# Shaping a nanobody against an FAD-binding protein

Our target is a bacterial FAD-binding FR-type domain-containing protein.

Target sequence: MRIRLKERRHETADVTSFVFDLGGQQLEYRPGQILNYELDALSFPDERGNRRHFSISSSPTEEGIVMFTTRIRGSGFKETLRQAPIGYELTCETPEGEFILQQGETRLRHVFIAGGIGVTPYRSILRYSADMYEPLNVLMLYFNRSSADIIFRQELESMARQMPTFSLVNVLTEPEEGWKGEQGKLDYTILHKWIPSPDGLLFWVSGAPSMVGACRELLEQMGAKEQNIRTDRFMGY

Starting nanobody, numbered sequentially along the chain: QVQLVESGGGLVQAGGSLRLSCAASGSIRSFILTGWYRQAPGKQRELVAAIVFGGFINYADSVKGRFTLSRDNAKNTVYLQMNSLKPEDTAVYYCNVYDTGEYWGQGTQVTVSS

Predicted complex (target, then binder):
């Protein structure tokens, strides 16, 4: 499918959302899925090539567009898109991935655990729930270094205010003076504070591979069953 | 901004009872976490009891069966009923809430004499 760059949104100092116009075409995807993108050429060639996959950060309810959100760190792919003119054309493929709500799961109680850019599938899921008026019972524990690093902060806080079933806890390791949110790292103490028992909960973990591995181990030590822990690892730099 | 006012602390003999109250300036129904922590001299602040996500009440093992956490949403007040008090319960008790950030009361002293 051919799509065109419509907008770049500056989310944080080094995180950008790329919004693509579907040109009247339909892209059928479920919140939490990934999409593969292929550039015709790199303006900044490197050995990683012209093809990447990203979690879809848009919701299907955001008609006529698809969006991904990524940290810009000098890859040829990302730098090419960062400098591309509006209307720049590229190829996307069929959506894939199973980091999604299954039928009947909207009635369950969910715990979303995110590290940094790992928030992107959750933005898609939460935006969909909000726009469809389908309440999702969620506690989100969102880990970052500082408040300046919190991607989608205003939107997530707005959704938490509008949806009584969505609770948001921002956890910072290096907060600035005057920070009122949670402080600490992803460890047993923080998890047990907010999740005294894993019973009846469906856990979602999204972030860097080391964070996902550590979180899974902690949840299992707390008594969460393997079938109730979902993971999404952000290995595509 | 959330403001919290604790009351109900004081001196009591071992085996006695006290009821702590915490009045909040905002609606406590919207708080993700509402509860009590305590700090004895020379020790770290520790959880006593809190209402958390899903309506579960998380009690410290040392107070289970003796302390009861409750809330009155109409009065925006959370209560800690403390029964069968022991000298080791002596501490400053802090009301604690979380909505978009964490807020603490000024603390109320509880002293249990042997």
């Amino acid at each position: 499918m051919r799509i065109r760059l419509k907008e770049r949104r500056h989310e944080t100092a080094d995180v950008t959302s790329f919004v693509f116009d579907l040109g009247g075409q339909q892209l059928e995807y479920r919140p939490g899925q990934i999409l593969n993108y292929e550039l015709d050429a790199l303006s900044f060639p490197d050995e990683r090539g012209n093809r990447r996959h990203f979690s879809i950060s848009s919701s299907p309810t955001e008609e006529g567009i698809v969006m991904f959100t990524t940290r810009i760190r000098g890859s040829g792919f990302k730098e090419t898109l960062r400098q591309a003119p509006i209307g720049y054309e590229l190829t996307c493929e069929t959506p894939e991935g199973e980091f999604i709500l299954q039928q009947g799961e909207t009635r369950l109680r969910h715990v979303f655990i995110a590290g940094g850019i790992g928030v992107t599938p959750y933005r898609s899921i939460l935006r969909y729930s909000a726009d469809m008026y389908e309440p999702l019972n969620v506690l989100m524990l969102y880990f970052n270094r500082s408040s300046a690093d919190i991607i989608f902060r205003q939107e997530l806080e707005s959704m938490a205010r509008q949806m009584p079933t969505f609770s948001l806890v921002n956890v910072l390791t290096e907060p600035e003076e005057g920070w009122k949110g949670e402080q600490g790292k992803l460890d047993y103490t923080i998890l047990h504070k907010w999740i005294p028992s894993p019973d009846g909960l469906l856990f979602w973990v999204s972030g860097a591979p080391s964070m996902v591995g550590a979180c899974r181990e902690l949840l299992e030590q707390m008594g969460a069953k393997e079938q109730n822990i979902r993971t999404d690892r952000f290995m595509g730099y | 901004q959330v403001q919290l006012v604790e009351s109900g602390g004081g001196l009591v003999q071992a085996g006695g009872s006290l009821r702590l109250s915490c009045a909040a300036s905002g609606s406590i129904r919207s708080f993700i976490l509402t509860g009590w922590y305590r700090q004895a001299p020379g020790k770290q602040r520790e959880l006593v009891a809190a209402i958390v996500f899903g309506g579960f009440i998380n009690y410290a093992d040392s107070v289970k069966g003796r302390f009861t956490l409750s809330r009155d949403n109409a009065k925006n007040t959370v209560y800690l009923q403390m029964n069968s008090l022991k000298p080791e319960d002596t501490a400053v008790y802090y009301c604690n809430v979380y909505d978009t950030g964490e807020y603490w009361g000024q603390g109320t002293q509880v002293t249990v004499s042997s």

Every structure and binding outcome here is a computed prediction, with nothing measured at the bench.

## The aromatic contacts of CDR2 and CDR3

Think of our first mutant, V52W+Y98F, as a large downgrade to predicted binding. In the starting binder, Val52 rests against target Pro196, while Tyr98 meets target Val169, Gly181 and Trp194 and hydrogen-bonds to the backbone of Glu182. The swaps add bulk and remove a hydroxyl, but the mutant cannot be placed reliably, so we cannot say which matters.

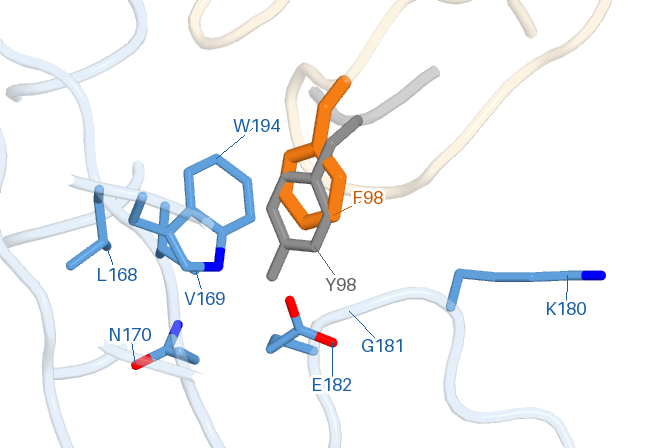
Y98F near target Val169, Glu182 and Trp194, with the old side chain gray, the new one orange and the target blue. Only one of the repeated predictions is pictured each time, with dashes for its possible hydrogen bonds; the text counts only contacts that most of the models share.

Under I32F+Y98V, predicted affinity moves sharply downward. Binder Ile32 lies against target Ser167, Val169 and Trp194, a patch it partly shares with Tyr98. No dependable pose emerges, perhaps because enlarging one side chain and shrinking the other spoils their joint fit.

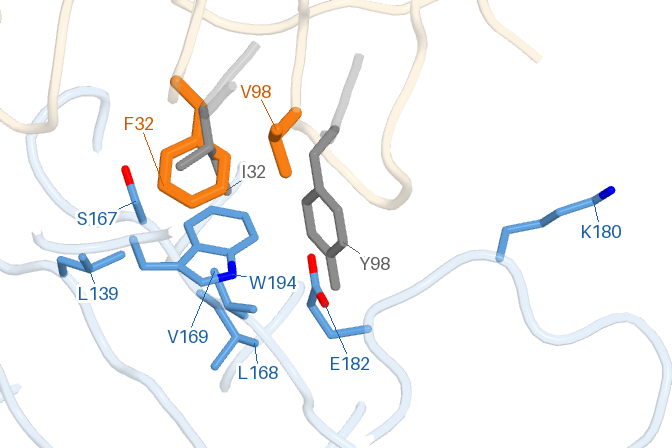
I32F+Y98V beside target Ser167, Val169 and Trp194.

For F53W+Y98F, the computed verdict is strongly beneficial. Binder Trp53 keeps the old ring's contacts with target Asn137, Val138 and Leu139 and reaches Val111 and Leu201 too. Binder Phe98 keeps its neighbors without the hydrogen bond, and Phe56 shifts from target Arg109 to Pro196 and Ser197. Broader hydrophobic coverage plausibly helps, though neither swap is tested alone. This becomes the parent sequence, the one we build on.

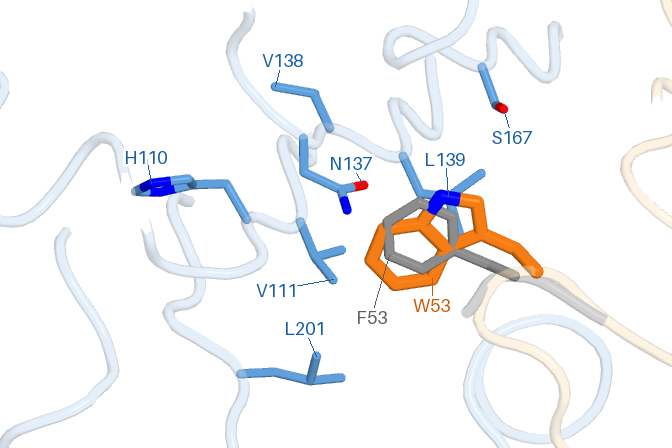
F53W among target Val111, Leu139 and Leu201.

## The Trp194 patch and its surroundings

Think of F56M+T100L as an upgrade to predicted binding. Binder Met56 preserves the contacts with target Pro196 and Ser197. Where binder Thr100 only grazes target Gly181, Leu100 reaches Glu157, Arg161 and Leu168, probably using the carbon stems of the charged residues as a hydrophobic surface. Binder Leu33 loses target Lys193, but both swaps carry forward.

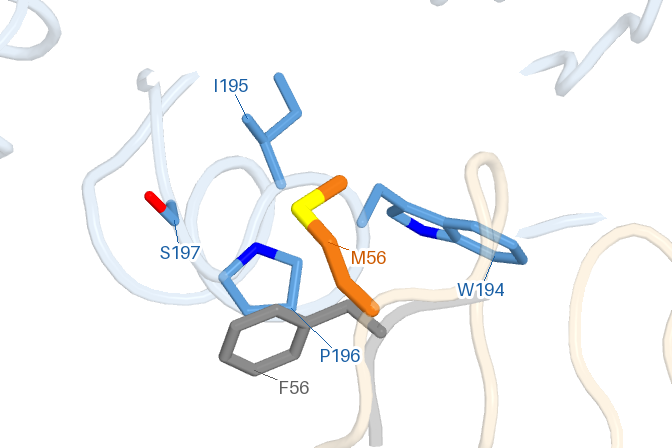
F56M beside target Pro196 and Ser197.

Under L33Y+N58G+F98L, modelled affinity falls steeply. In the parent sequence, Leu33 and Phe98 both touch target Trp194, and Asn58 touches target Pro196. All these contacts are disturbed at once, and without a trustworthy pose the cause stays open.

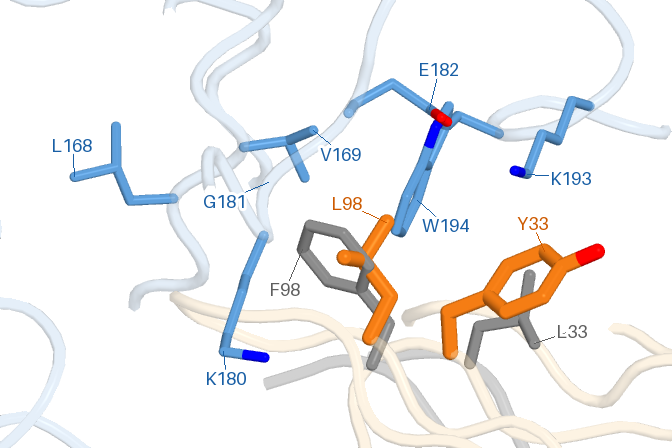
L33Y+F98L around target Val169, Lys193 and Trp194.

For M56L+F98L+G101N, the predicted verdict is strongly detrimental. The swaps alter the residues facing target Pro196 and Trp194 and add a side chain where binder Gly101 skims target Lys180 and Gly181. Again the placement is uncertain. This mutant shares F98L with the previous one, but that does not establish blame.

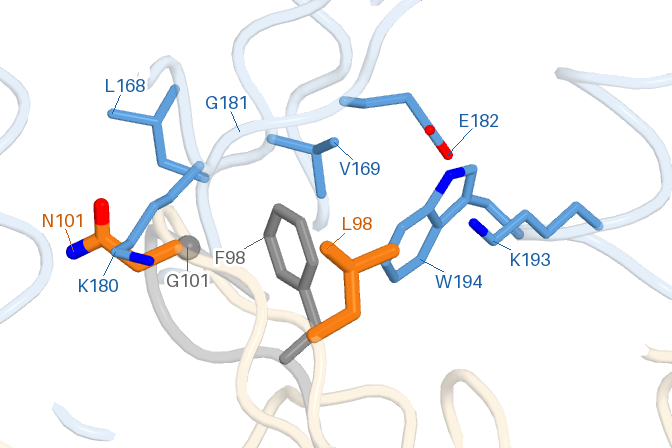
F98L+G101N laid onto the parent's pose, near target Lys180, Gly181 and Trp194.

Think of S30R+G101E as a step up in expected binding. Binder Glu101 now lies against target Lys180, an agreeable pairing of charges, although no salt bridge appears. Binder Arg30 just brushes target Arg161, where serine has no steady partner. Elsewhere, binder Asn58 gains a hydrogen bond to the backbone of target His192, and binder Phe98 picks up target Glu182. We keep both swaps.

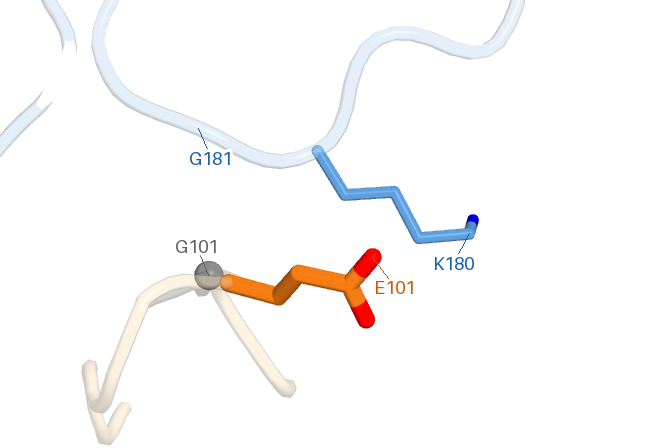
G101E beside target Lys180 and Gly181.

## The Leu139 patch and the Arg161 helix

Under W53F+N58L+F98V, computed affinity drops a long way, and no convincing complex forms. The binder gives up the larger ring against target Val111 and Leu201, the amide that bonds to His192, and the ring against Trp194. Any of these losses could contribute.

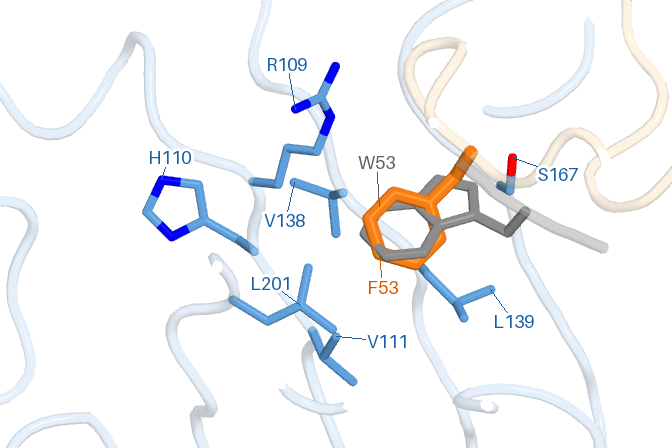
W53F near target Val111, Leu139 and Leu201.

For N58S+L100R, the modelled verdict is detrimental. Binder Ser58 still touches target Pro196 but loses the bond to His192. Binder Arg100 gives up leucine's contacts with target Glu157, Arg161 and Leu168 and brings its positive charge near Arg161. Lost contacts and repulsion are both reasonable explanations.

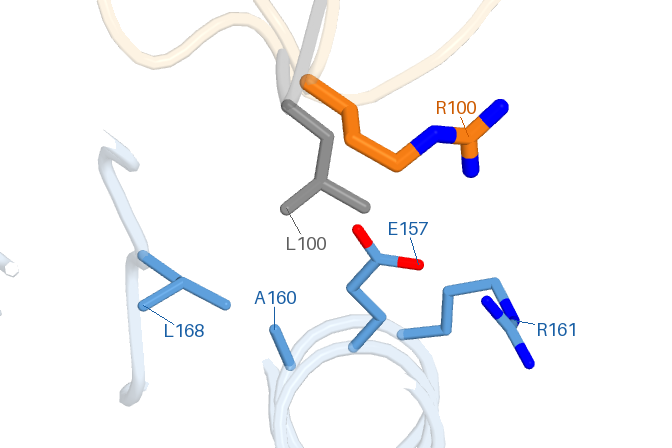
L100R facing target Glu157, Arg161 and Leu168.

Think of W53L+G54N as a major downgrade to predicted binding. Binder Leu53 leaves the whole patch that tryptophan covers and merely grazes target Ser167, while binder Asn58 loses target His192 and Pro196. Binder Asn54 settles against target Arg109, and binder Arg30 gains hydrogen bonds to target Ser167 and the Pro164 backbone. These polar gains apparently cannot replace the lost surface.

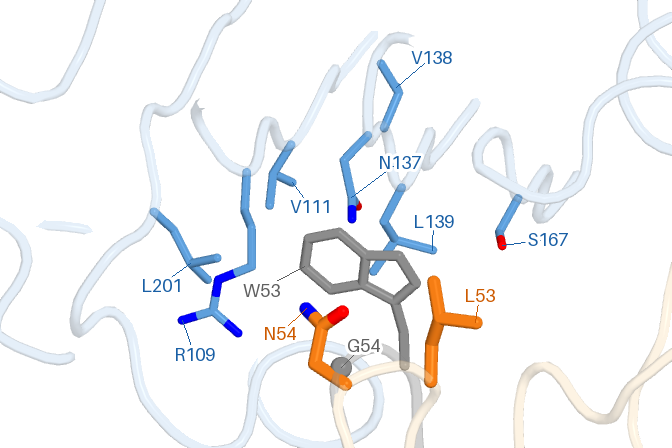
W53L+G54N near target Arg109, Leu139 and Ser167.

Under F98R+L100R, expected affinity moves far downward. Both arginines form salt bridges, binder Arg98 with target Glu182 and binder Arg100 with target Glu157. But look at their other neighbors: target Lys193 and Arg161, respectively, are positive too. Contacts with target Val169 and Leu168 also vanish, suggesting that charge is a poor trade for hydrophobic fit here.

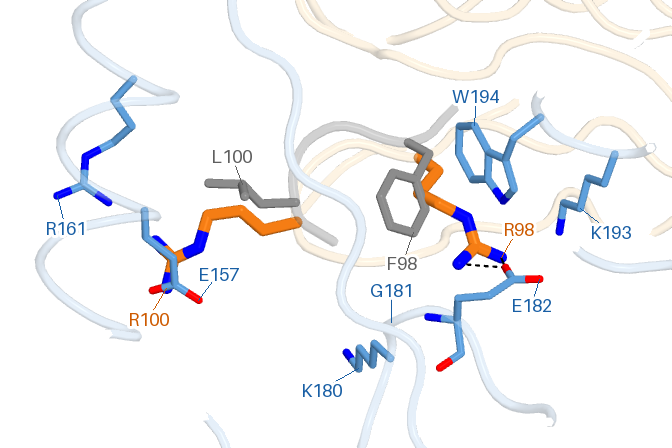
F98R+L100R among target Glu157, Arg161, Glu182 and Lys193.

For L33V+W53G, the computed verdict is heavily detrimental. Valine shortens a side chain that touches target Trp194, and glycine removes the ring spanning target Val111, Leu139 and Leu201. Lost hydrophobic contact is the natural inference, though we have no reliable pose to check.

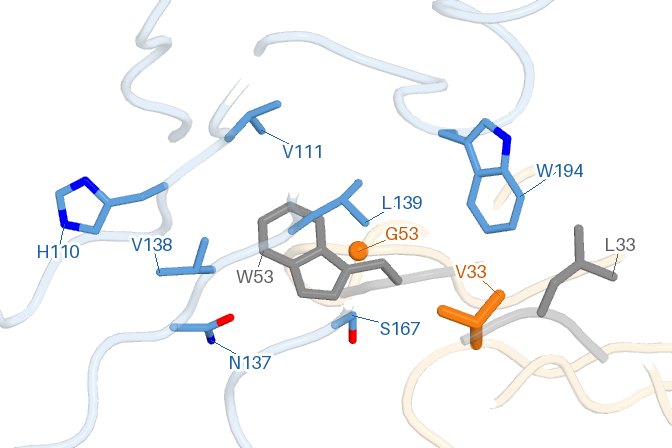
L33V+W53G with target Val111, Leu139 and Trp194.

## The stretch from His192 to Pro196

Think of R30L+N58Y+E102S as an upgrade to modelled binding. Binder Tyr58 trades asparagine's hydrogen bond for a broader contact along target His192, Lys193 and Pro196, and the binder's framework Leu47 now meets Lys193 too. Binder Ser102 keeps the hydrogen bond to target Lys180, which runs between backbones and needs no glutamate. Binder Leu30 has no steady partner. Tyrosine is a tempting explanation, but the swaps arrive together, and all enter the parent sequence.

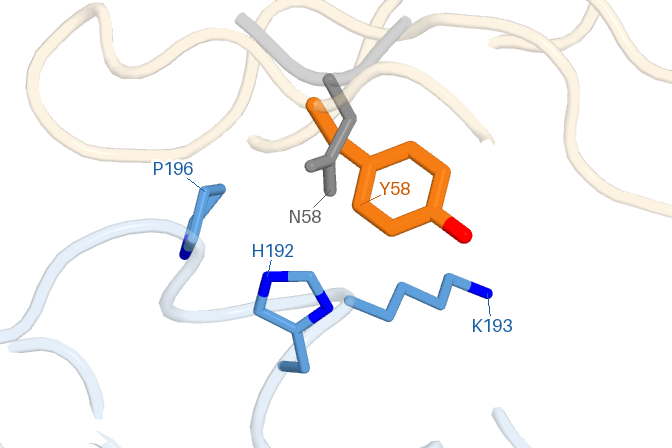
N58Y along target His192, Lys193 and Pro196.

Under I32D+Y58R+F98I, predicted affinity moves steeply downward. With no credible pose, we reason from the parent sequence. Aspartate would put a charge against target Trp194, arginine would sit near the like charge of target Lys193, and isoleucine removes the ring beside target Val169 and Gly181.

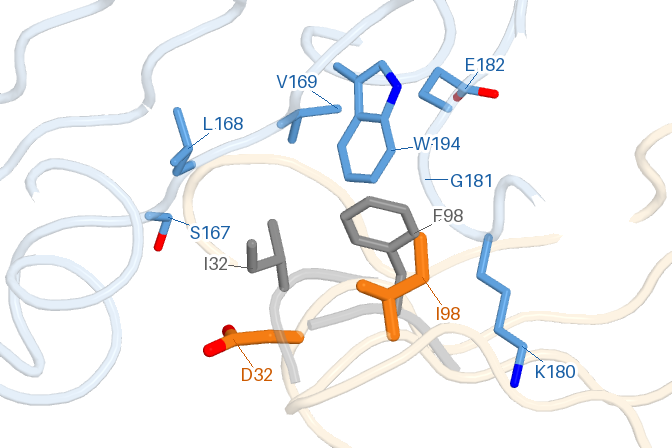
I32D+F98I laid onto the parent's pose, near target Ser167, Val169 and Trp194.

For G54E+I57L+F98L, the computed verdict is roughly neutral. Where binder Gly54 only skims target Arg109, Glu54 leans on it and hydrogen-bonds to target Asn137. Binder position 57 stays at the fringe of target Pro196. Binder Leu98 holds target Trp194 but loses Val169 and Gly181. Gains may be offsetting losses; either way, leucine seems tolerable at 98 in this company. The parent sequence stays unchanged.

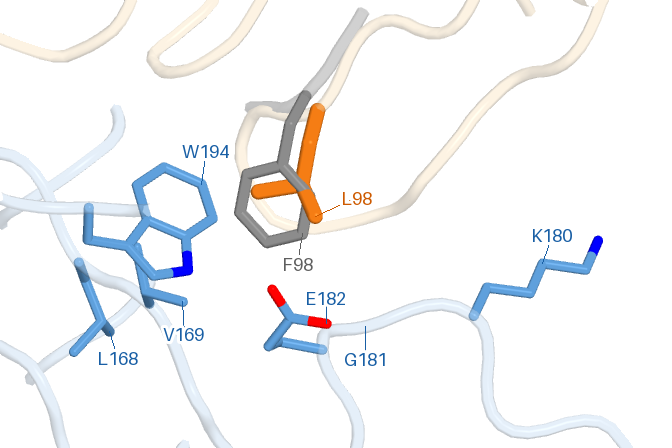
F98L near target Val169, Gly181 and Trp194.

Think of L33Y+F98Y as a large downgrade to expected binding. Both tyrosines keep their predecessors' target partners: Lys193 and Trp194 for position 33, and Val169, Gly181 and Trp194 for 98. Now look nearby. Binder Tyr37 loses its hydrogen bond to target Lys193, and binder Leu47 and Tyr58 lose that lysine too, although binder Arg29 gains a bond to the backbone of target Ala160. The added bulk may push the lysine away from its partners.

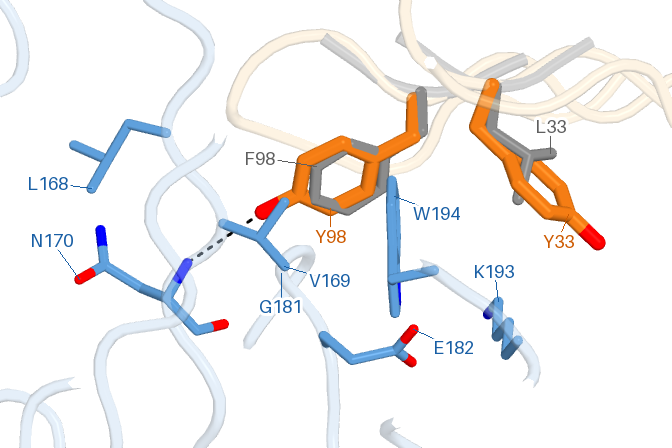
L33Y+F98Y around target Val169, Lys193 and Trp194.

Under V52L+F98G, modelled affinity drops sharply. Leucine enlarges the side chain against target Pro196, and glycine deletes the ring against target Val169, Gly181 and Trp194. Crowding or a cavity could be responsible, but the pose is too uncertain to tell.

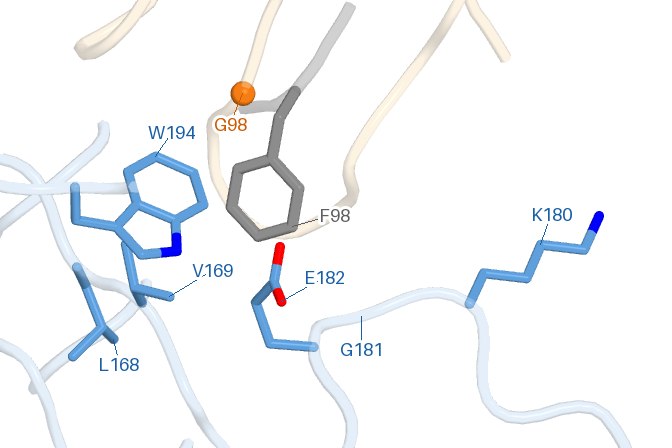
F98G beside target Val169, Gly181 and Trp194.

## The whole interface

Our best design is the parent sequence left by R30L+N58Y+E102S. Relative to the start it carries S30L+F53W+F56M+N58Y+Y98F+T100L+G101E+E102S, and it is predicted to bind far better, with a confidently modelled interface.

Final sequence: QVQLVESGGGLVQAGGSLRLSCAASGSIRLFILTGWYRQAPGKQRELVAAIVWGGMIYYADSVKGRFTLSRDNAKNTVYLQMNSLKPEDTAVYYCNVFDLESYWGQGTQVTVSS

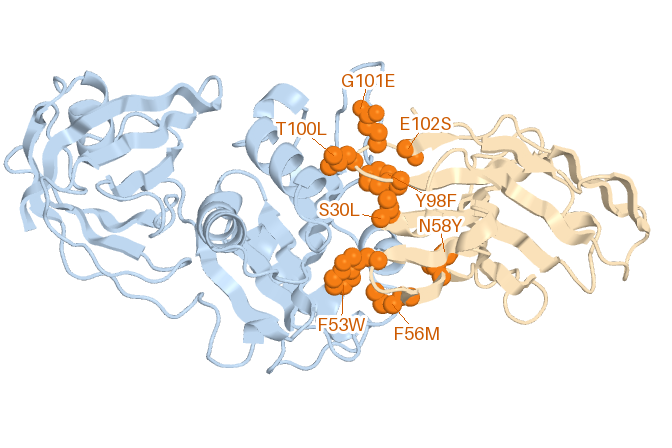
The final complex, target pale blue and binder pale orange, with side chains that differ from the start as orange spheres.

So what does this target want? Remembering that no swap is tested alone, we see the predictions favor broad hydrophobic contact. That means binder tryptophan at 53 across target Val111, Leu139 and Leu201, phenylalanine at 98 against target Val169 and Trp194, leucine at 100 beside target Leu168, and tyrosine at 58 along target His192, Lys193 and Pro196.

Around these, they favor keeping binder Ile32 and Leu33 on target Trp194, binder Val52 and Met56 on target Pro196, and binder Glu101 beside target Lys180. Binder position 102 bonds through its backbone with either glutamate or serine.

The predictions go against mutants that shrink binder position 53, add bulk at 32, 33 or 52, or put charge at 32, 98 or 100, even when a salt bridge forms. Giving up the ring at 98 also looks risky: leucine breaks even in one combination, but every other mutant without that ring is predicted to bind far worse.